Student: The target is a predicted DNA-binding protein from Desulfobacula: MDTATFIKVSRKALGLTQDQLSPLINKKRYNISFYESGKTTPPGDVVLKIIQLRFPELCLSDTHSKSEDNPKTGKKQTESPKMLVA

The starting binder is this nanobody, numbered sequentially along its chain: QVQLVESGGGLVQAGGSLRLSCAASGSSFIFLNAGWYRQAPGKQRELVATIYGDGSTEYADSVKGRFTISRDNAKNTVYLQMNSLKPEDTAVYYCRHGLAYDGTYSSYWGQGTQVTVSS

Predicted complex (target, then binder):
């Protein structure tokens, strides 16, 4: 699966329009359109943000299991390296 | 402002069934995905099932064919139907909702509910 297909499949799986995805990855809609058509190669941080949106467990388990709190208590987990897309 | 309320856990004999529920309170958010995770004593937390905004689902191999994740959009509630339960399914089950509010994505977690399967 190439990067253009991955971005489009991931966005559609999340149920998002390009406009809705735009603020979540801090890219304009036209950038997303170019990424999904293969006209422009997305930066690596864009691909990582999309991975974090679609597969959040991949970001939690590696960093979170080191020495930090687990989400055992069910409280907000602001210190977890979850999708910090701001 | 988003709170998750989990329910449906308990003690059940092997071969039995349970249905877990996880309701997200609040409004004005976009649903991206939700999942059920479990953690047995002495083991790492593992992803069990995921449901996405388009309704598609994914399952861990260990639960395929036995567990079904579903969502009621009107109630913002995600369910895990667990059939043919085995002792190795014993764990604390956590739900997670991935939600976007005002352009910001966040994960919200339930408190966890115990599922115990006796042989």
């Amino acid at each position: 699966m190439d990067t253009a297909t991955f971005i489009k499949v991931s966005r559609k799986a999340l149920g998002l329009t390009q406009d809705q995805l735009s603020p979540l990855i801090n890219k304009k809609r036209y950038n997303i359109s170019f990424y999904e058509s293969g006209k422009t190669t997305p930066p690596g941080d864009v691909v990582l943000k999309i991975i974090q949106l679609r597969f959040p467990e991949l970001c939690l388990s590696d960093t979170h299991s080191k020495s930090e709190d687990n989400p055992k208590t069910g409280k907000k987990q602001t210190e977890s390296p979850k999708m910090l897309v701001a | 402002q988003v709170q998750l309320v989990e329910s449906g856990g308990g003690l059940v004999q092997a071969g039995g069934s349970l249905r877990l529920s996880c309701a997200a309170s609040g409004s004005s958010f976009i649903f991206l995905n939700a999942g059920w995770y479990r953690q047995a004593p002495g083991k790492q937390r593992e992803l069990v099932a995921t449901i996405y905004g388009d309704g598609s689902t994914e399952y861990a191999d260990s639960v395929k064919g036995r567990f079904t994740i579903s969502r009621d959009n009107a109630k913002n509630t995600v369910y895990l139907q667990m059939n043919s339960l085995k002792p190795e399914d014993t764990a604390v089950y956590y739900c997670r909702h991935g939600l976007a509010y005002d352009g910001t994505y966040s994960s919200y977690w339930g408190q966890g509910t115990q599922v115990t399967v006796s042989s």

Tutor: All the structures and binding effects here are computed predictions, not experimental findings.

Student: Had the binder carried Y105W, would it hold the target more firmly?

Tutor: Yes, more firmly, by prediction. In CDR3, Y105 rests against target L53. Tryptophan keeps that contact and, as the pose shifts, also reaches target L24, Q52, E79, S80 and P81. Its broader ring probably covers the leucines better. This mutant becomes the current lead.

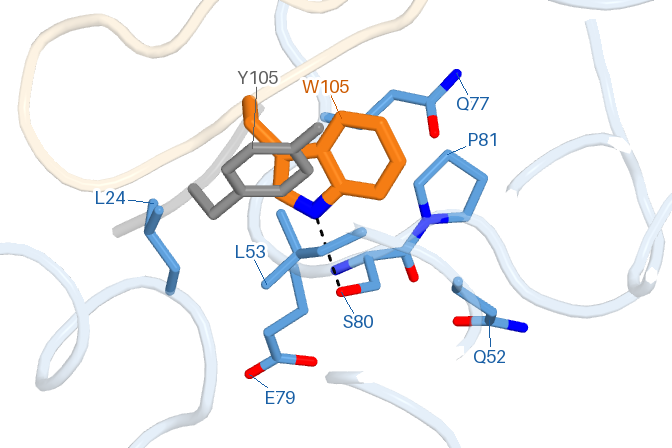
Y105W is shown with the old side chain in gray, the new one in orange, and target residues including L24, Q52 and L53 in blue. Only one of the repeated predictions is pictured each time, with dashes for its possible hydrogen bonds; the text follows the consensus of the predictions, so the two can differ.

Student: Would R96L tighten or loosen the grip?

Tutor: Loosen it greatly, the prediction says. R96 in CDR3 lies against target P56, and with leucine there is no reliable bound pose. Arginine's length or charge may be needed, since a hydrophobic replacement is not enough. R96 stays.

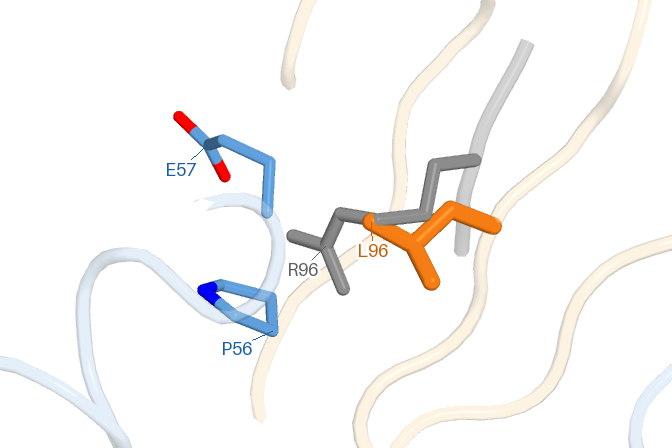
R96L is shown with target P56 and E57.

Student: Does E58D/W105Y raise, lower or preserve binding?

Tutor: It lowers predicted binding. E58 in CDR2 forms a salt bridge with target R54, which the shorter aspartate loses. Tyrosine at 105 keeps only target L53 of tryptophan's partners, and the pose moves. Either loss could matter, and neither mutation is kept.

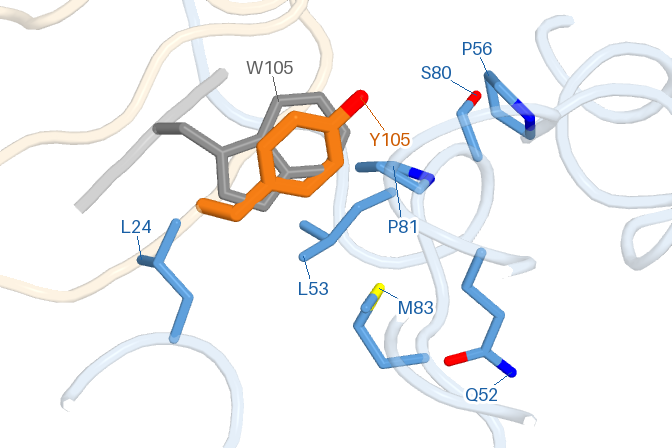
W105Y is shown with target residues including L24, Q52 and L53.

Student: Would G98L strengthen the grip?

Tutor: No, it sharply weakens the modelled grip. G98 in CDR3 has no stable target contact, and the leucine mutant cannot be placed on the target with confidence. The added bulk may not fit this version of the binder, though the contacts do not show why. The current lead stands.

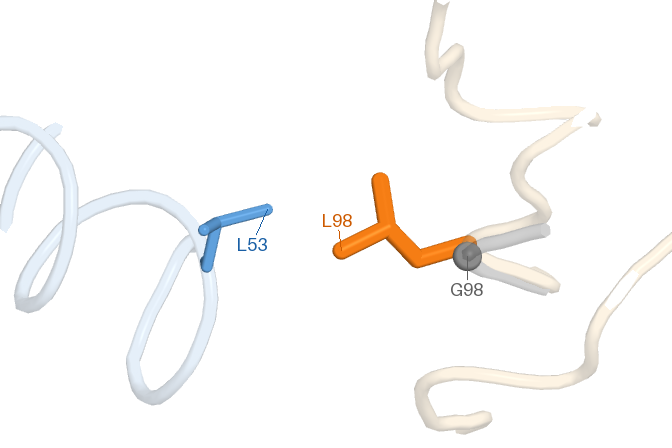
G98L is shown with target L53.

Student: Is binding increased, decreased or unchanged with D54N/S106H?

Tutor: About unchanged, as computed. In CDR2, N54 touches target K12 and A13 and bonds backbone to backbone with A13, just as D54 does. The pose shifts, and H106 in CDR3 loses serine's hydrogen bond to the backbone of target Q77, with no evident net cost. The pair is not adopted here.

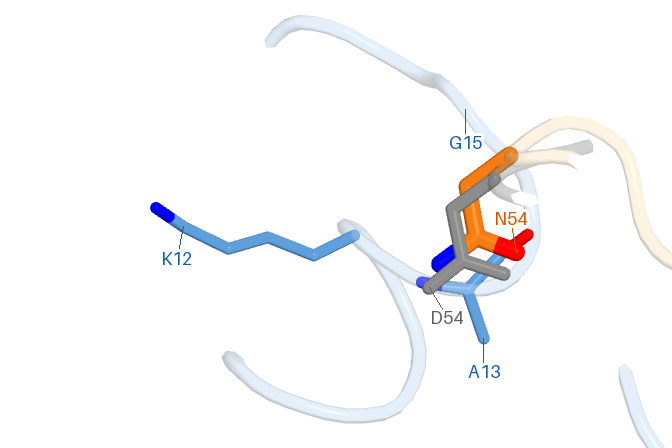
D54N is shown with target K12, A13 and G15.

Student: With A34S/G98L, would the binder hold on more firmly?

Tutor: Yes, the predicted hold is firmer. Where glycine offered no contact, L98 now settles against target L53 and P56, good nonpolar partners for leucine. In the altered pose, binder Y52 gains a hydrogen bond to the backbone of target R54, while binder I30 leaves target Q20.

Position 34 in CDR1 makes no lasting target contact as alanine or serine. Yet G98L alone fared badly, so S34 may help the loops accommodate the leucine. Both mutations join Y105W in the current lead.

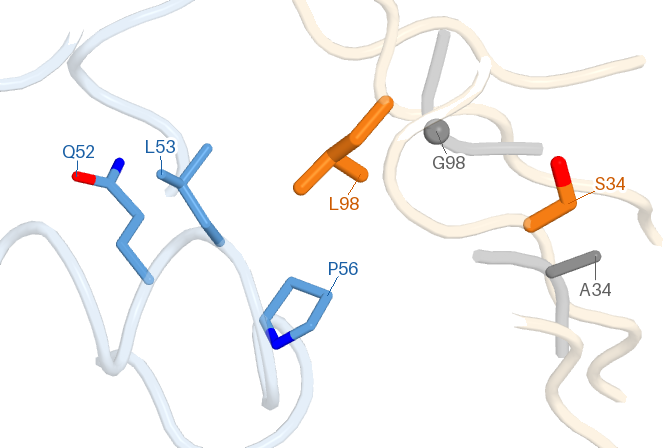
A34S/G98L is shown with target Q52, L53 and P56.

Student: Would S56K tighten or loosen the grip?

Tutor: Loosen it considerably, in the model. S56 in CDR2 only grazes target A13, and lysine finds no steady partner. The binder repositions, its N33 meeting target P56 and its Y52 losing the hydrogen bond to target R54. That loss may contribute, as might placing a positive charge near target K12 and R54. S56 stays.

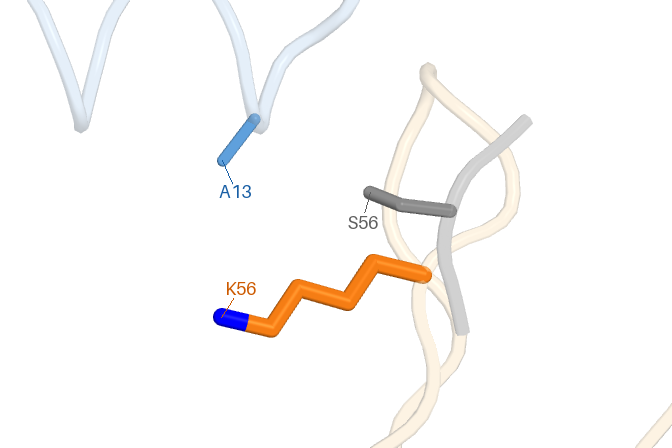
S56K is shown with target A13.

Student: Does G103Y/W105Y raise, lower or preserve binding?

Tutor: It lowers computed binding. In CDR3, G103 brushes target P23 and L24, whereas Y103 leans on P23. Y105 retains target L24 and L53 but gives up tryptophan's contacts with Q52 and H64. As the pose changes, target P56 loses binder L98 and gains binder N33. Both mutants that restore Y105 fall behind, which suggests the larger ring is useful, although each carries another mutation. Neither change is kept.

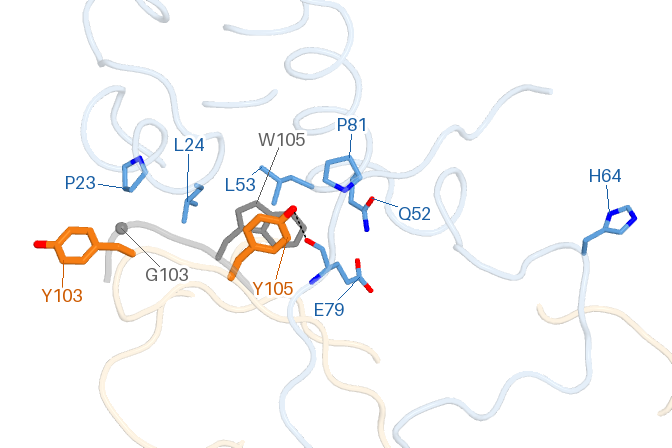
G103Y/W105Y is shown with target residues including P23, L24, Q52 and L53.

Student: Would F31V/L98V strengthen the grip?

Tutor: No, the expected grip is weaker. F31 in CDR1 skims target L14, and valine loses that light touch. V98 reaches target P56 but no longer L53, in a shifted pose. Valine may be too short to span both, though F31V could share the blame. The current lead remains.

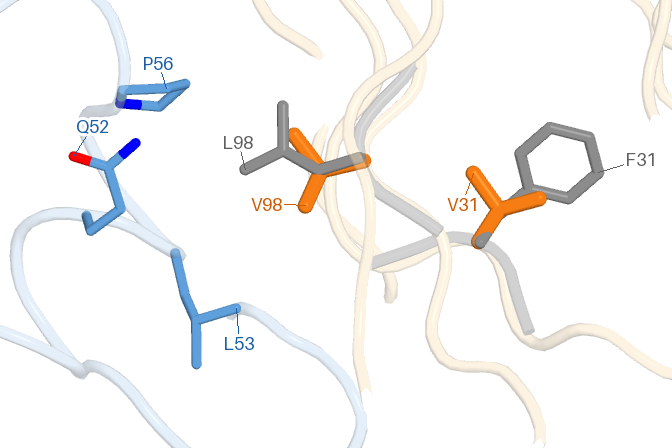
F31V/L98V is shown with target Q52, L53 and P56.

Student: How would you classify binding with L32Q/L98K: increased, decreased or unchanged?

Tutor: Greatly decreased, by prediction. L32 in CDR1 nestles against target L14 and L16, and L98 against target L53 and P56. With glutamine and lysine, no convincing pose emerges. Burying polar or charged groups on these nonpolar surfaces is probably costly, but the two effects cannot be separated. Both leucines stay.

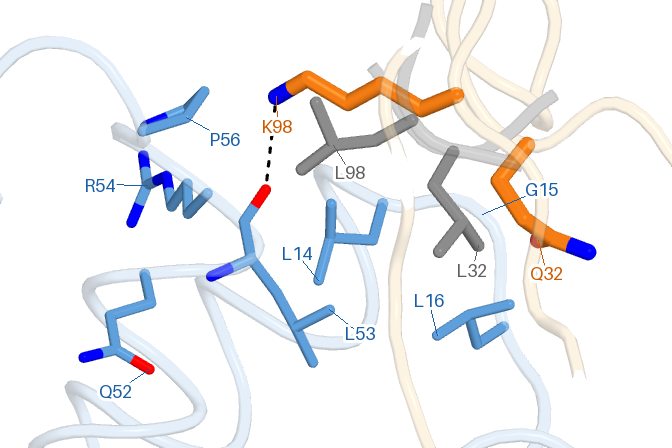
L32Q/L98K is shown with target residues including L14, L16, L53 and P56.

Student: Had the binder carried Y52S/S106T, would it hold on more firmly?

Tutor: No, far less firmly, as modelled. Y52 in CDR2 lies against target A13 and R54 and hydrogen bonds to the R54 backbone, while binder S106 has no regular partner in the current lead. The mutant's pose is too uncertain to read. Losing the tyrosine's ring and reach seems the likelier cause, though S106T is not tested alone. Both mutations are dropped.

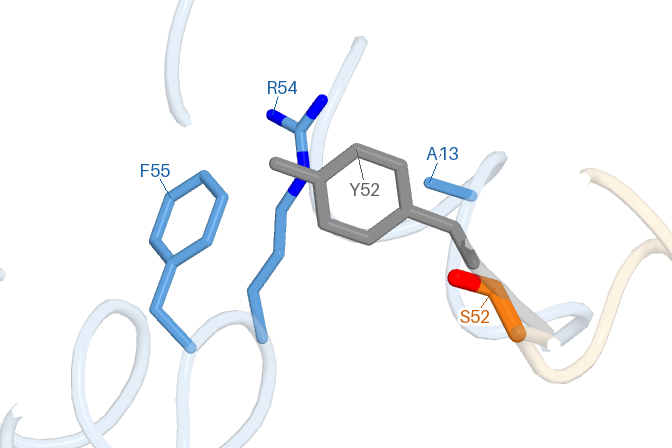
Y52S is shown with target A13, R54 and F55.

Student: Would L32F/R96P tighten or loosen the grip?

Tutor: It is predicted to loosen it severely. In the current lead, L32 fits against target L14 and L16, while R96 touches target P56 and forms a salt bridge with D62. The mutant has no dependable pose. Phenylalanine might crowd the target's leucines, while proline removes the charge and could distort the base of CDR3. Neither is carried forward.

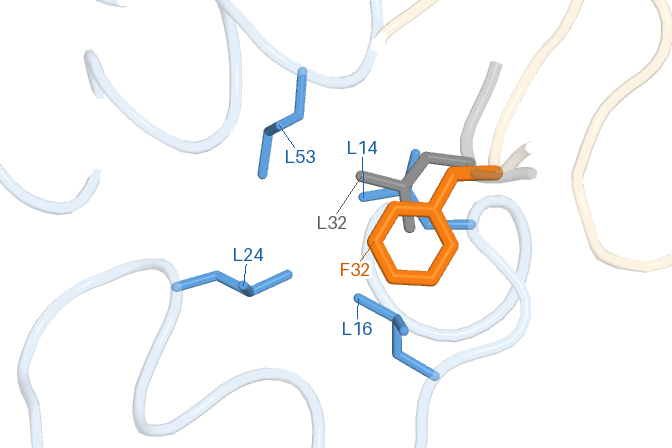
L32F is laid onto the earlier design's pose, with target L14, L16, L24 and L53.

Student: On the current lead, does D54N/S106H raise, lower or preserve binding?

Tutor: It raises predicted binding. N54 keeps aspartate's contacts with target K12 and A13 and, in a shifted pose, adds a hydrogen bond to the K12 backbone. Asparagine's amide can donate such a bond, which a charged aspartate cannot. Neither serine nor histidine at 106 engages the target, so N54 is the more visible explanation, though not an isolated one. This pair made little difference before A34S/G98L, so its effect appears to depend on the surrounding sequence. Both mutations enter the current lead.

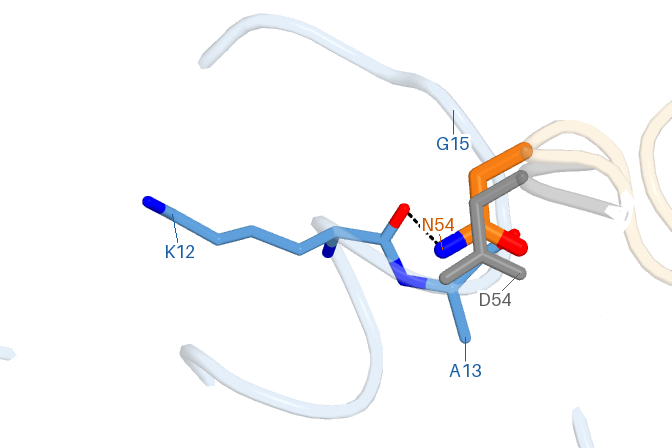
D54N is shown beside target K12, A13 and G15.

Student: Would L98R/S107A strengthen the grip?

Tutor: No, the computed grip is much weaker. R98 still touches target L53 and P56 and adds hydrogen bonds to the backbones of Q52 and L53. A107 in CDR3 meets target D62, where serine had no partner.

But the pose moves. Binder I30, R96 and W105 pick up target Q20, L60 and T63, respectively. Meanwhile, binder N33 loses its hydrogen bond to target R54, R96 leaves target P56, and W105 leaves target L24. The new contacts apparently fail to repay those losses, and a charge at 98 may be costly too. The current lead is retained.

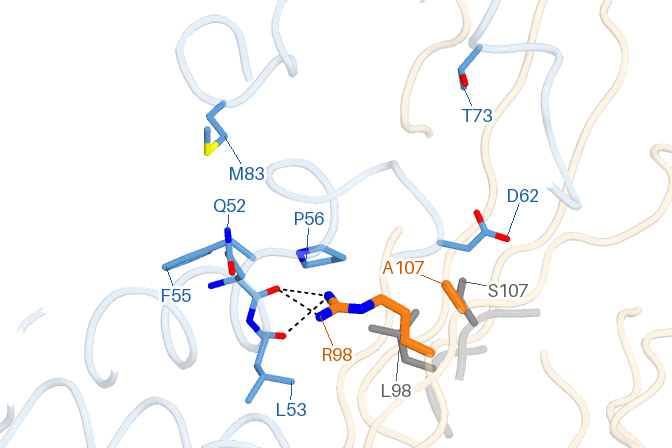
L98R/S107A is shown with target residues including Q52, L53, P56 and D62.

Student: Is binding increased, decreased or unchanged with Y108I?

Tutor: Essentially unchanged, by prediction. The pose shifts, but neither tyrosine nor isoleucine at this CDR3 position stays in contact with the target, which may explain the tolerance. Y108 remains.

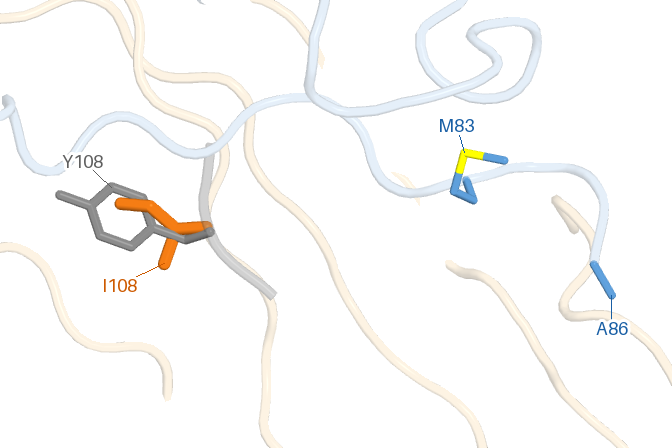
Y108I is shown with target M83 and A86.

Student: With G53E/R96T, would the binder hold on more firmly?

Tutor: No, the modelled hold is far weaker. G53 in CDR2 bonds backbone to backbone with target A13, and R96 engages target P56 and D62. No trustworthy pose is found for the mutant. Glutamate may obstruct the close backbone approach, and threonine cannot replace the salt bridge, so either could be responsible. Neither is kept.

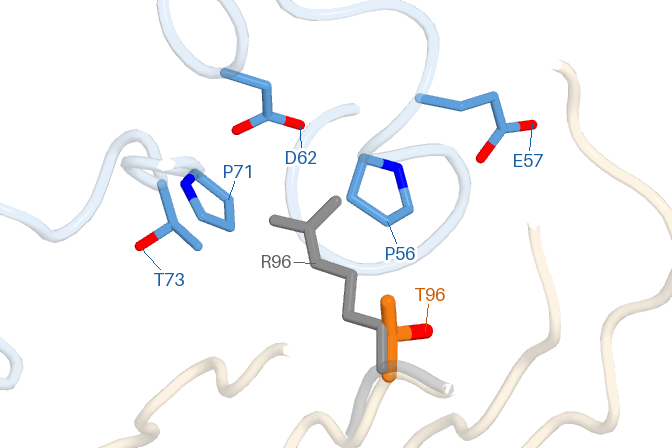
R96T is shown with target residues including P56, E57 and D62.

Student: Which design comes out best overall?

Tutor: The one carrying A34S/D54N/G98L/Y105W/S106H, which has a confidently modelled interface and is predicted to bind far better than the start: QVQLVESGGGLVQAGGSLRLSCAASGSSFIFLNSGWYRQAPGKQRELVATIYGNGSTEYADSVKGRFTISRDNAKNTVYLQMNSLKPEDTAVYYCRHLLAYDGTWHSYWGQGTQVTVSS

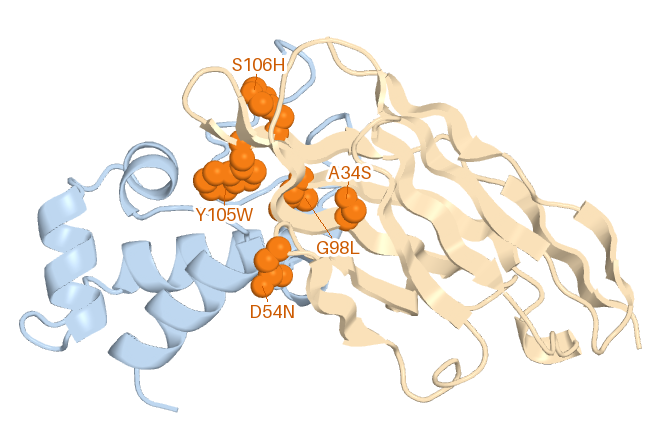
The whole final complex is shown with the target in pale blue, the binder in pale orange, and side chains that differ from the start as orange spheres.

Student: What does this target want from a binder?

Tutor: The predictions favor nonpolar cover for its leucine-rich surface: binder L32 on target L14, L16 and L24, a broad W105 ring on target L24 and L53, and L98, accompanied by S34, on target L53 and P56. Binder A100 also meets target L24, while framework Y37 and L47 meet target E57 and W109 meets target P71, though no mutant tests these.

They also favor hydrogen bonds to the target's backbone: from binder N33 to L53 and R54, from aromatic Y52 to R54, from small G53 to A13, and from N54 to K12 and A13. A long, positive R96 suits target P56 and D62, and every mutant replacing it fares far worse.

They disfavor lysine at binder position 56 and leucine at 98 without S34. Judging from paired mutations only, they also argue against a charged or shorter side chain at 98, smaller ones at 52 or 105, and replacing L32 or G53.